Biochemist: The target is an anti-sigma factor antagonist: MALPQLNVHRHDRNTHALLTLAGEIDLTTAPLVRAALTECLRDGIRTVDVDLTAITFCDGSGLNAFLTAYQIAHEAGTTVQLHHPPPPTARVIEITGSGFLLHELHALPRTPAARRVPAASGGAL

The starting design is an 80-residue minibinder: QNINIPEVIALGRIEKGGDRYAIFAVKQRDPSGKVIKRFVVVRWRDDDDDDDYDYYADVVDADDDADITVEVDGKVFRIP

The two are predicted to dock like this:
């Protein structure tokens, strides 16, 4: 890996797509994320799961890609969820109130998981 | 009915001492409904242990109309 890059792998099952991302998400690679999510919507996918296990960096460009995709998908009735965010990404999601990215917002308010962490200060020693 | 999608503004990336820093601003509503600006610095450490991401998030909150200028590693960032 001579250059920071992002690999995107898509696996479909029925109307469900799993996107596996590996590498860095920044200004130069965020378009790959947006394109992959846009293709899912174009292809009629109803549920997109994004696996972040192998992400090694994610900045505001990456977070924007996920937020934008969530908003567009939500308007189209498609579910987008992120899984296994690296701790720095999980912290940013928590700080920004973007927890809806990690757990599908049910049609009903509040799931039991929504009250797990009041960790506004948990990331700073 | 709750559509509090934050506005995230990527300000830059800094690499220093083997660490990578993601620098961005967030505009969001606080619990009272007031729009605030939030400056965030997140450190991503390349650790040989591999499963221990050390992160540091530094957050400065301000009113939407406040001018915020923050210096990180000699670079100056202004939150619009």
């Amino acid at each position: 890996m001579a250059l920071p890059q992002l690999n995107v792998h898509r696996h479909d099952r029925n109307t469900h797509a799993l996107l596996t991302l590996a590498g860095e998400i920044d200004l130069t690679t965020a378009p790959l994320v947006r394109a992959a999510l846009t293709e899912c919507l174009r292809d009629g996918i109803r549920t997109v799961d994004v696996d972040l296990t192998a992400i090694t960096f994610c900045d505001g460009s990456g977070l924007n890609a996920f937020l934008t995709a969530y908003q567009i998908a939500h308007e189209a009735g498609t579910t987008v969820q992120l899984h296994h965010p690296p701790p720095p990404t999980a912290r940013v999601i928590e700080i920004t109130g973007s927890g809806f990215l990690l757990h599908e917002l049910h049609a009903l308010p509040r799931t039991p998981a929504a009250r797990r962490v009041p960790a506004a200060s948990g990331g700073a020693l | 009915q709750n559509i509090n999608i934050p506005e995230v503004i990527a300000l830059g990336r800094i690499e220093k001492g083997g660490d990578r820093y993601a620098i961005f601003a967030v505009k969001q509503r606080d619990p009272s409904g007031k729009v605030i600006k939030r400056f965030v610095v997140v450190r991503w450490r390349d650790d040989d242990d591999d499963d221990d991401y050390d992160y540091y998030a530094d957050v400065v909150d301000a009113d939407d109309d406040a001018d915020i200028t923050v210096e990180v590693d000699g670079k100056v960032f202004r939150i619009p």

How does it sit?

Structural biologist: The structures and binding effects discussed here are all computed predictions, not experimental findings. The binder lays a sheet across the target. Its R13 and R20 pair with target E24, and R13 also with D26. Binder A22, F24 and W44 cover the surface around target F57, G60 and P88, while binder I5 and P6 rest on the helix carrying L67.

Biochemist: Take R20→H/V26→I. Binder R20 also touches target T56 and F57, and V26 meets target T96. Is this a gain-of-binding variant?

Structural biologist: No, predicted binding falls sharply, and no reliable pose emerges. Histidine may be too short and too weakly charged to replace the salt bridge, though neither mutation is isolated.

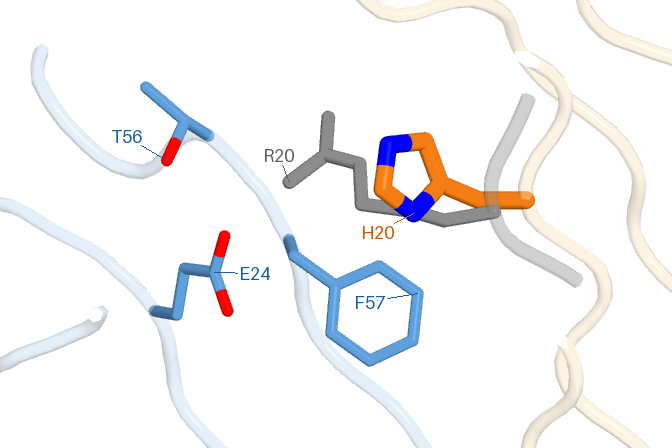
R20→H on the earlier pose, with the old side chain gray, the new one orange, and target E24, T56 and F57 blue. Dashes in these pictures mark polar contacts in a single prediction; the text goes by what most predictions agree on, which may be fewer bonds.

Biochemist: In A22→W/Y55→S, the alanine sits against target F57 and D59, the loop tyrosine against P87, P88 and R91. True or false: binding stays about equal?

Structural biologist: False; it is predicted to be far worse, with no dependable placement. Tryptophan probably crowds a tight spot, while serine gives up ring packing against the prolines.

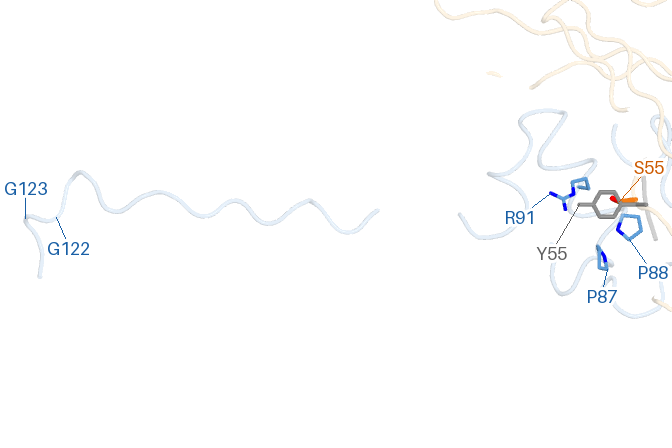
Y55→S with target P87, P88 and R91.

Biochemist: Would P6→K/R13→Q hurt the grip? The proline touches target L67 and T96; the arginine, E24, D26 and F57.

Structural biologist: No, predicted binding holds steady, and the start remains the current lead. Binder K6 has no stable contact and Q13 keeps only target F57. The binder shifts, and a new hydrogen bond from its W44 to the target's C58 backbone may compensate.

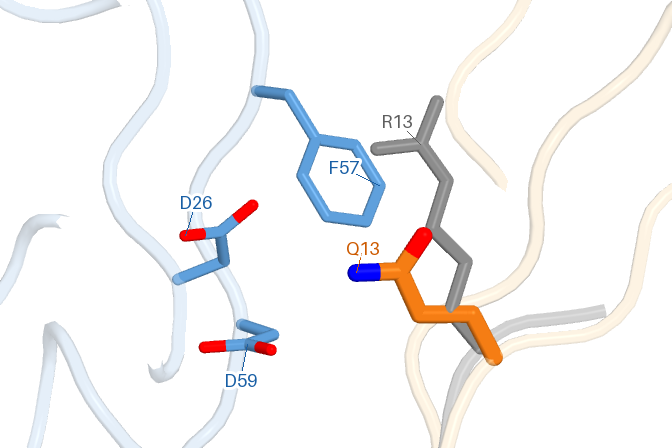
R13→Q with target D26, F57 and D59, the old binder overlaid on the new pose.

Biochemist: A22→G/F24→K alters strand 2, where the alanine meets target F57 and D59, and the phenylalanine G60 and V92. Does it gain binding?

Structural biologist: No, a large loss is predicted, without a trustworthy pose. Burying lysine's charge is probably costly, and glycine may loosen the strand.

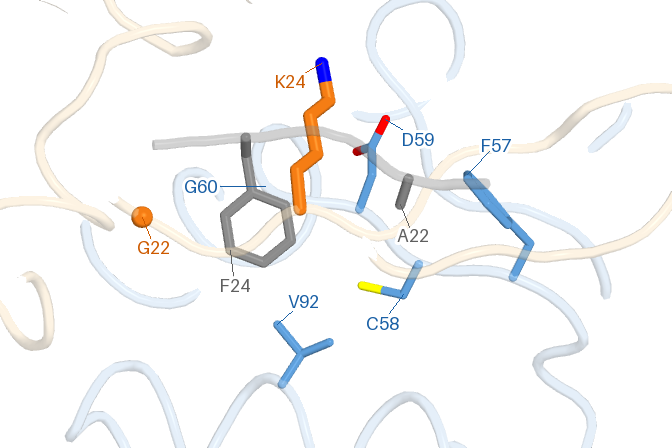
A22→G/F24→K with target F57, D59, G60 and V92.

Biochemist: D51→Y/A57→L replaces a loop aspartate with no stable contact and a strand 4 alanine grazing target R91 and I95. About equal binding, true or false?

Structural biologist: False; it is predicted to bind better and becomes the current lead. The pose adjusts, with binder L57 against target R91 and I95, and binder V40 also reaching I95. Leucine plausibly fills space that alanine leaves, although Y51, still without a partner, could contribute.

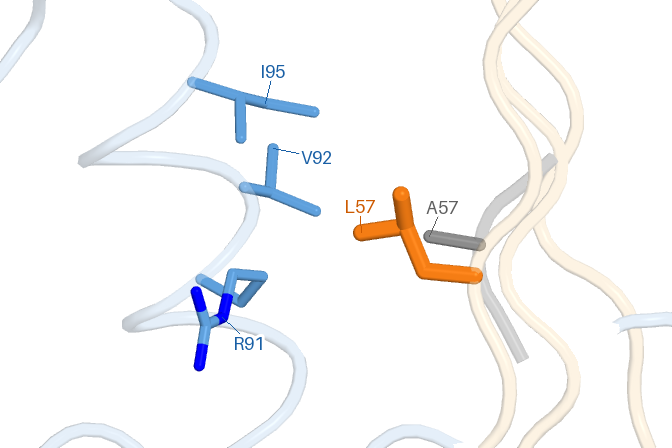
A57→L with target R91, V92 and I95, the old binder overlaid on the new pose.

Biochemist: Would adding W44→F/D61→S weaken binding? The strand 3 tryptophan spans target T56, F57, C58, P86 and P88; the aspartate has no regular partner.

Structural biologist: Yes, modelled binding weakens. Binder F44 retains only target F57, C58 and P88, and binder Y55 slips off the prolines. The smaller ring may seat the sheet differently.

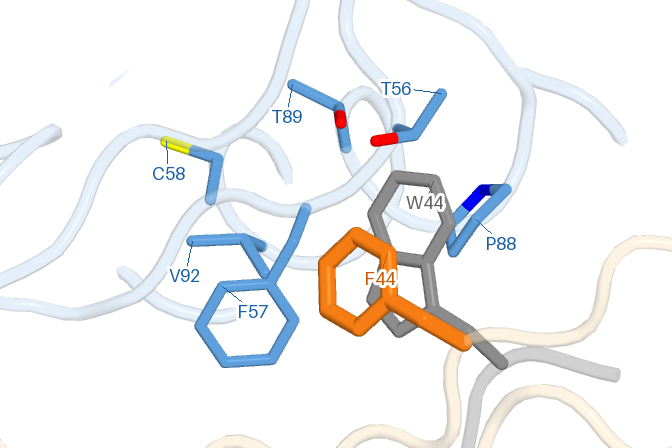
W44→F with target F57, C58 and P88, the old binder overlaid on the new pose.

Biochemist: Is A22→V/W44→V a gain? Both original residues touch target F57, with the alanine also on D59 and the tryptophan extending to P86 and P88.

Structural biologist: No, computed binding is far weaker. Binder V22 keeps alanine's partners, but V44 reaches only target F57. Valine is probably too small to span this patch.

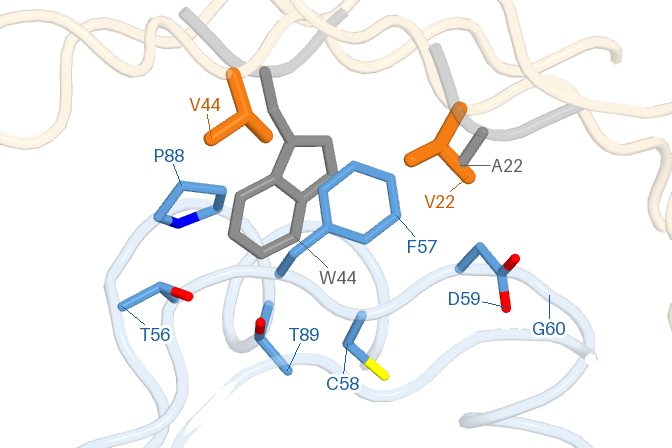
A22→V/W44→V with target F57, D59 and P88.

Biochemist: In Y53→L/D58→E, the loop tyrosine rests on target P88, and the strand 4 aspartate has no lasting contact. True or false: this matches the current lead?

Structural biologist: True, they are predicted to bind about equally, so it is not adopted. The pose moves and neither new residue engages, suggesting that this tyrosine's contact is dispensable.

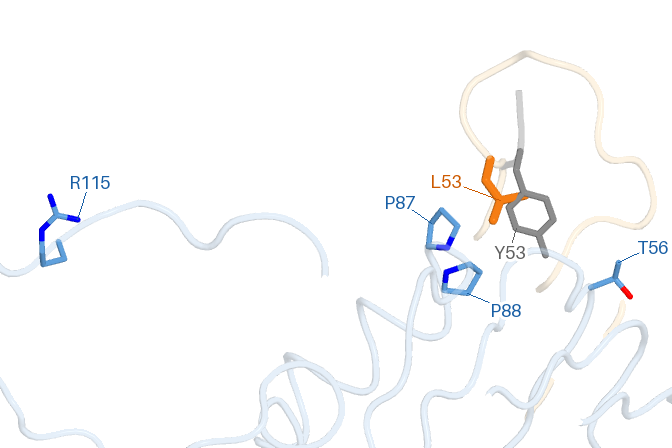
Y53→L with target T56, P87 and P88.

Biochemist: Would V26→D/Y53→E hurt? The strand 2 valine touches target T96, and the tyrosine again P88.

Structural biologist: Yes, weaker binding is expected. Binder D26 stays against target T96, while E53 disengages. Since losing the tyrosine seems tolerable, I suspect the added charges, especially a partly buried aspartate.

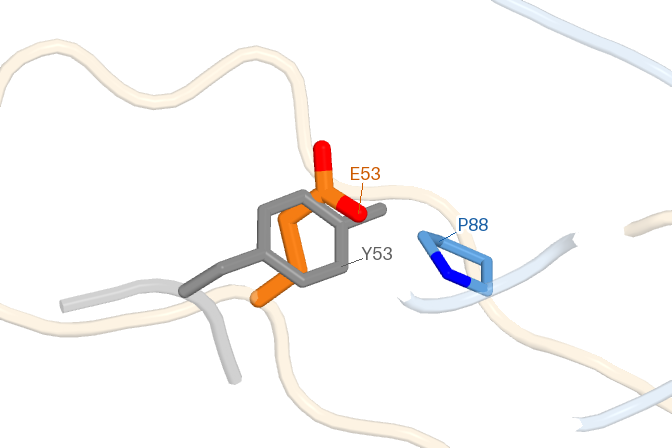
Y53→E with target P88, the old binder overlaid on the new pose.

Biochemist: Does P6→A/R13→P count as a gain? In the current lead, the proline meets target L67 and F100, and the arginine E24, D26 and F57.

Structural biologist: No, predicted binding drops steeply. Binder A6 only brushes target L67, and P13 keeps F57 without the salt bridges. Glutamine loses those too at little apparent cost, so proline may additionally distort strand 1.

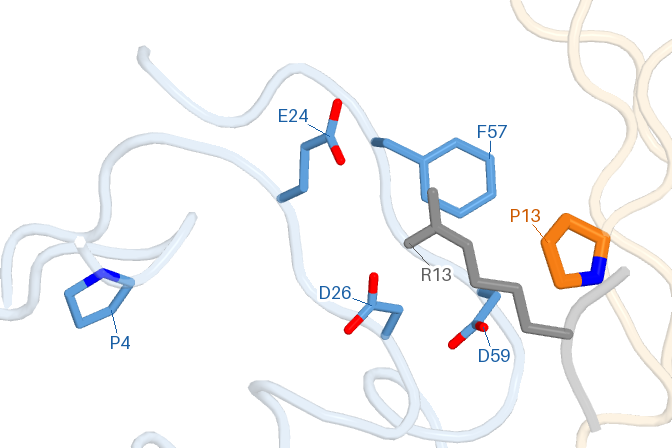
R13→P with target E24, D26 and F57.

Biochemist: D49→Y/D58→Y replaces aspartates in a loop and strand 4, neither in steady contact with the target. Binding is about equal, true or false?

Structural biologist: False; it is predicted to bind far better and becomes the current lead. Binder Y58 meets L125 at the target's tail, while Y49 finds no stable partner. At target G60, binder L11 replaces A10 and I23 gains a backbone hydrogen bond, though binder V8 loses its bond to target N64. The ring at 58 plausibly offers nonpolar packing that aspartate and glutamate cannot, but either mutation could be responsible.

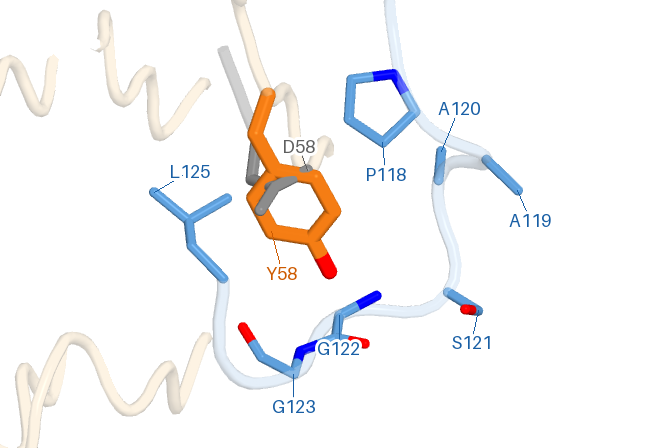
D58→Y with target A120, G122 and L125.

Biochemist: Would adding A10→P/W44→F loosen the grip? The alanine now lacks a regular partner; the tryptophan covers target T56, F57, P86 and P88.

Structural biologist: Yes, greatly, in the prediction. Binder P10 touches target G60 and S61, F44 moves toward target T89 and V92, and binder L11 leaves G60. Proline in a strand and a smaller ring could each disturb the fit.

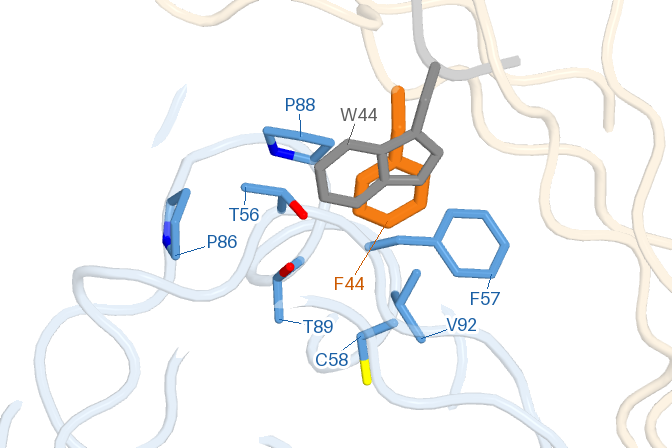
W44→F with target F57, P88, T89 and V92.

Biochemist: Is F24→M/W44→F a gain? Binder F24 lies on target D59, G60, L63 and V92, with W44 between target F57 and the prolines.

Structural biologist: No, it is predicted to lose binding. Binder M24 misses target L63, F44 trades target P86 for C58, T89 and V92, and the backbone bond to G60 disappears. Shape may matter more than a longer list of neighbours.

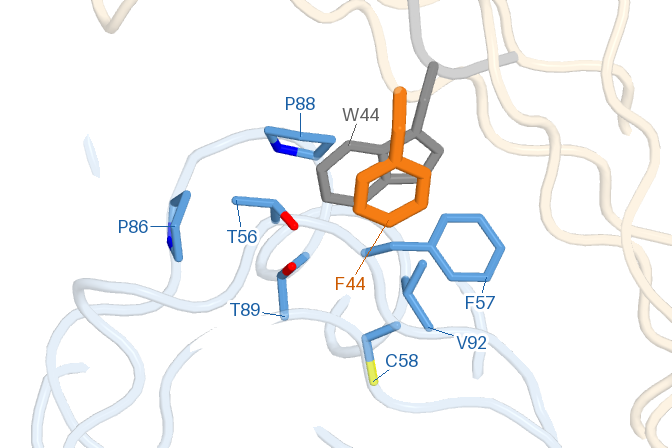
W44→F with target T56, C58, P86 and V92.

Biochemist: In V40→Y/Y58→I, the strand 3 valine touches target I95, and the tyrosine L125. True or false: binding is roughly unchanged?

Structural biologist: False; modelled binding is much worse. Binder Y40 reaches target I95 and T96, but I58 merely skims target A120. Added bulk may displace the sheet, and losing the tail contact may compound that.

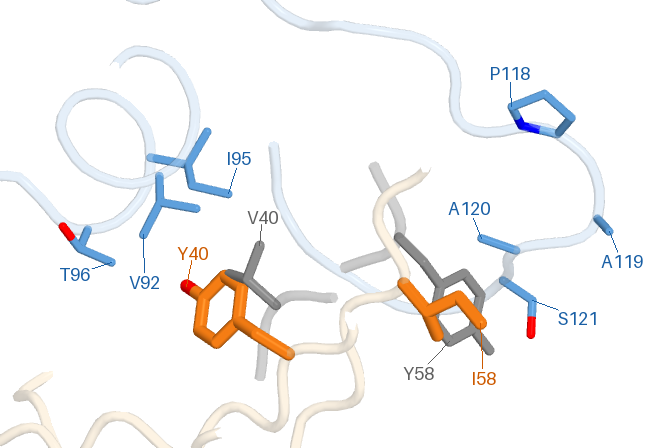
V40→Y/Y58→I with target I95, T96 and A120.

Biochemist: Would F24→M/V59→E hurt? The phenylalanine covers target D59, G60, L63 and V92; the valine grazes I95 and P118 through A120.

Structural biologist: Yes, the predicted grip weakens. Binder M24 keeps only target G60, and E59 hardly reaches target I95. Flexible methionine probably fills this space less well than a flat ring.

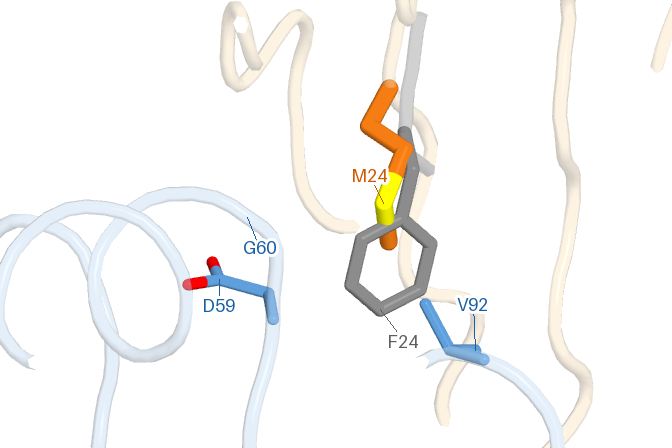
F24→M with target D59, G60 and V92, the old binder overlaid on the new pose.

Biochemist: W44→F/V60→K changes the tryptophan on target T56, F57, P86 and P88, and a strand 4 valine on target G122. Does it gain binding?

Structural biologist: No, the computed loss is large. Binder F44 gives up target T56 and P86, and K60 lets go of the tail. Thinner packing at both sites may explain it.

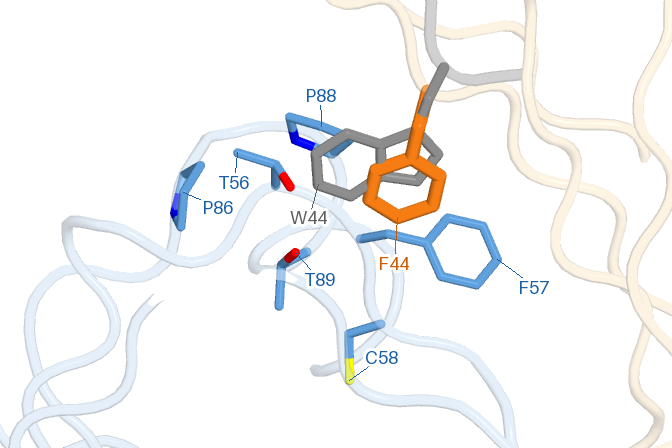
W44→F with target T56, F57, P86 and P88.

Biochemist: W44→F/V59→E changes that same tryptophan and the valine skirting target I95 and the tail. About equal, true or false?

Structural biologist: False; far weaker binding is predicted. Yet binder E59 forms a salt bridge with target R116, and F44 packs broadly, so their contacts do not readily explain it. The pose also shifts, taking binder L11 off target G60.

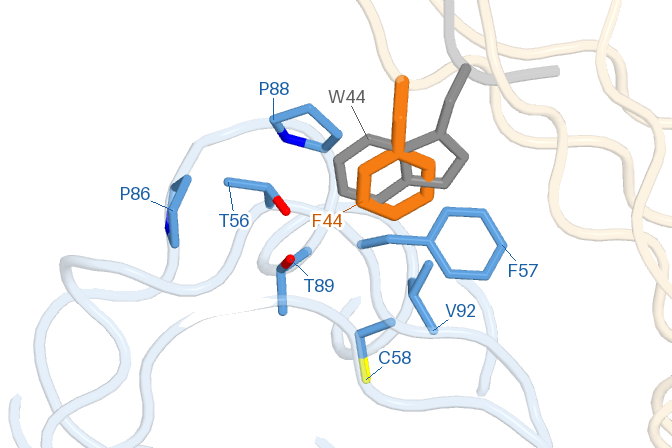
W44→F with target F57, C58, T89 and V92.

Biochemist: Would R13→Q/I23→A weaken the hold? The arginine pairs with target E24 and D26, and the isoleucine's backbone bonds to target G60.

Structural biologist: Yes, a severe weakening is expected. Binder Q13 keeps target F57 and hydrogen-bonds to D59, but the salt bridges and the G60 bond vanish. Given the earlier tolerance of R13→Q, alanine may support strand 2 poorly, or this pose may depend more on arginine.

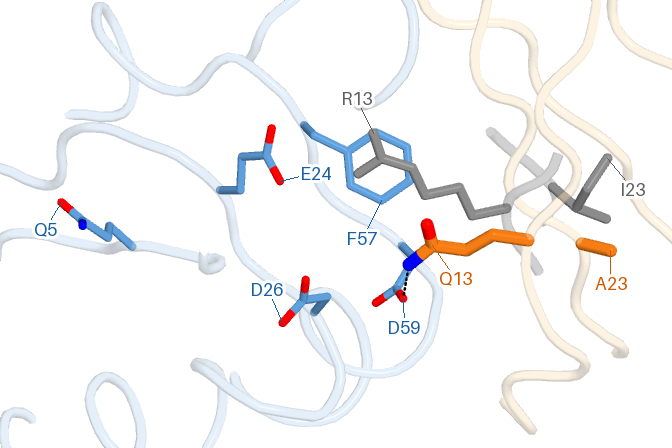
R13→Q/I23→A with target E24, D26, F57 and D59.

Biochemist: Is F24→M/D63→E a gain? The ring contacts target D59, G60, L63 and V92; the strand 4 aspartate has no stable partner.

Structural biologist: No, predicted binding declines. Binder M24 retains only target G60 and V92, and E63 stays unengaged. Lost aromatic packing seems the likelier cause.

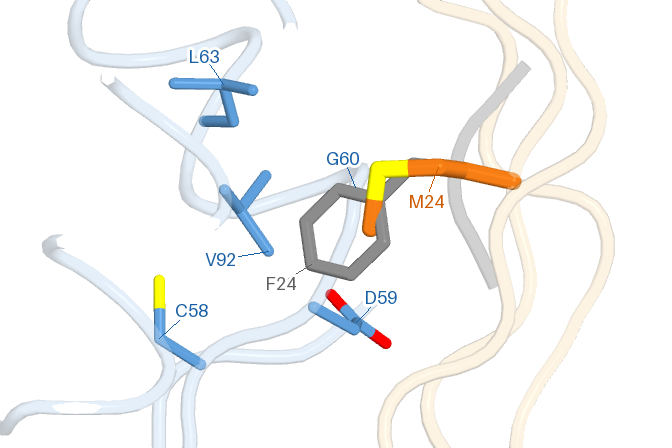
F24→M with target D59, G60, L63 and V92.

Biochemist: Which design comes out best overall?

Structural biologist: The one carrying D49→Y/D51→Y/A57→L/D58→Y, predicted to bind far better than the start, with a confidently modelled interface: QNINIPEVIALGRIEKGGDRYAIFAVKQRDPSGKVIKRFVVVRWRDDDYDYDYDYYLYVVDADDDADITVEVDGKVFRIP

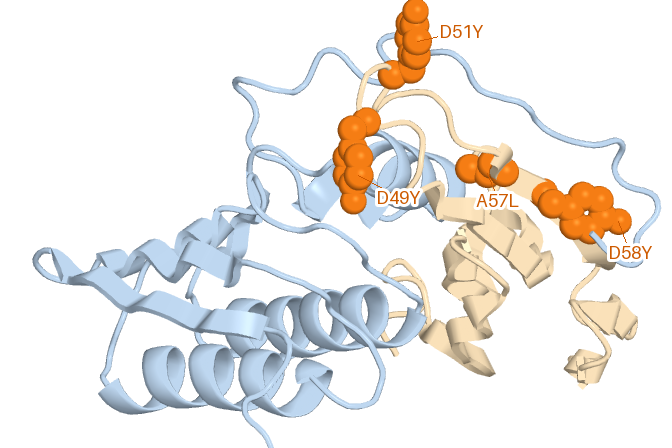
The final complex, with the target pale blue, the binder pale orange, and side chains that differ from the start as orange spheres.

Biochemist: What does this target want from a binder?

Structural biologist: The predictions favor a sheet with an aromatic centre: binder W44 between target F57 and P88, F24 over target G60, L63 and V92, and a small A22 beside them. They also favor binder L57 and a compact V40 at target I95, Y55 on the prolines, and Y58 and V60 against the tail. Binder R13 and R20 complement the acidic patch at target E24 and D26, while I23's backbone bonds to target G60.

They disfavor variants that shrink binder W44, replace F24, add bulk at 22 or 40, put charge at 26, 59 or 60, or place proline at 10 or 13. Because the mutations come in pairs, each preference for a single position remains an inference.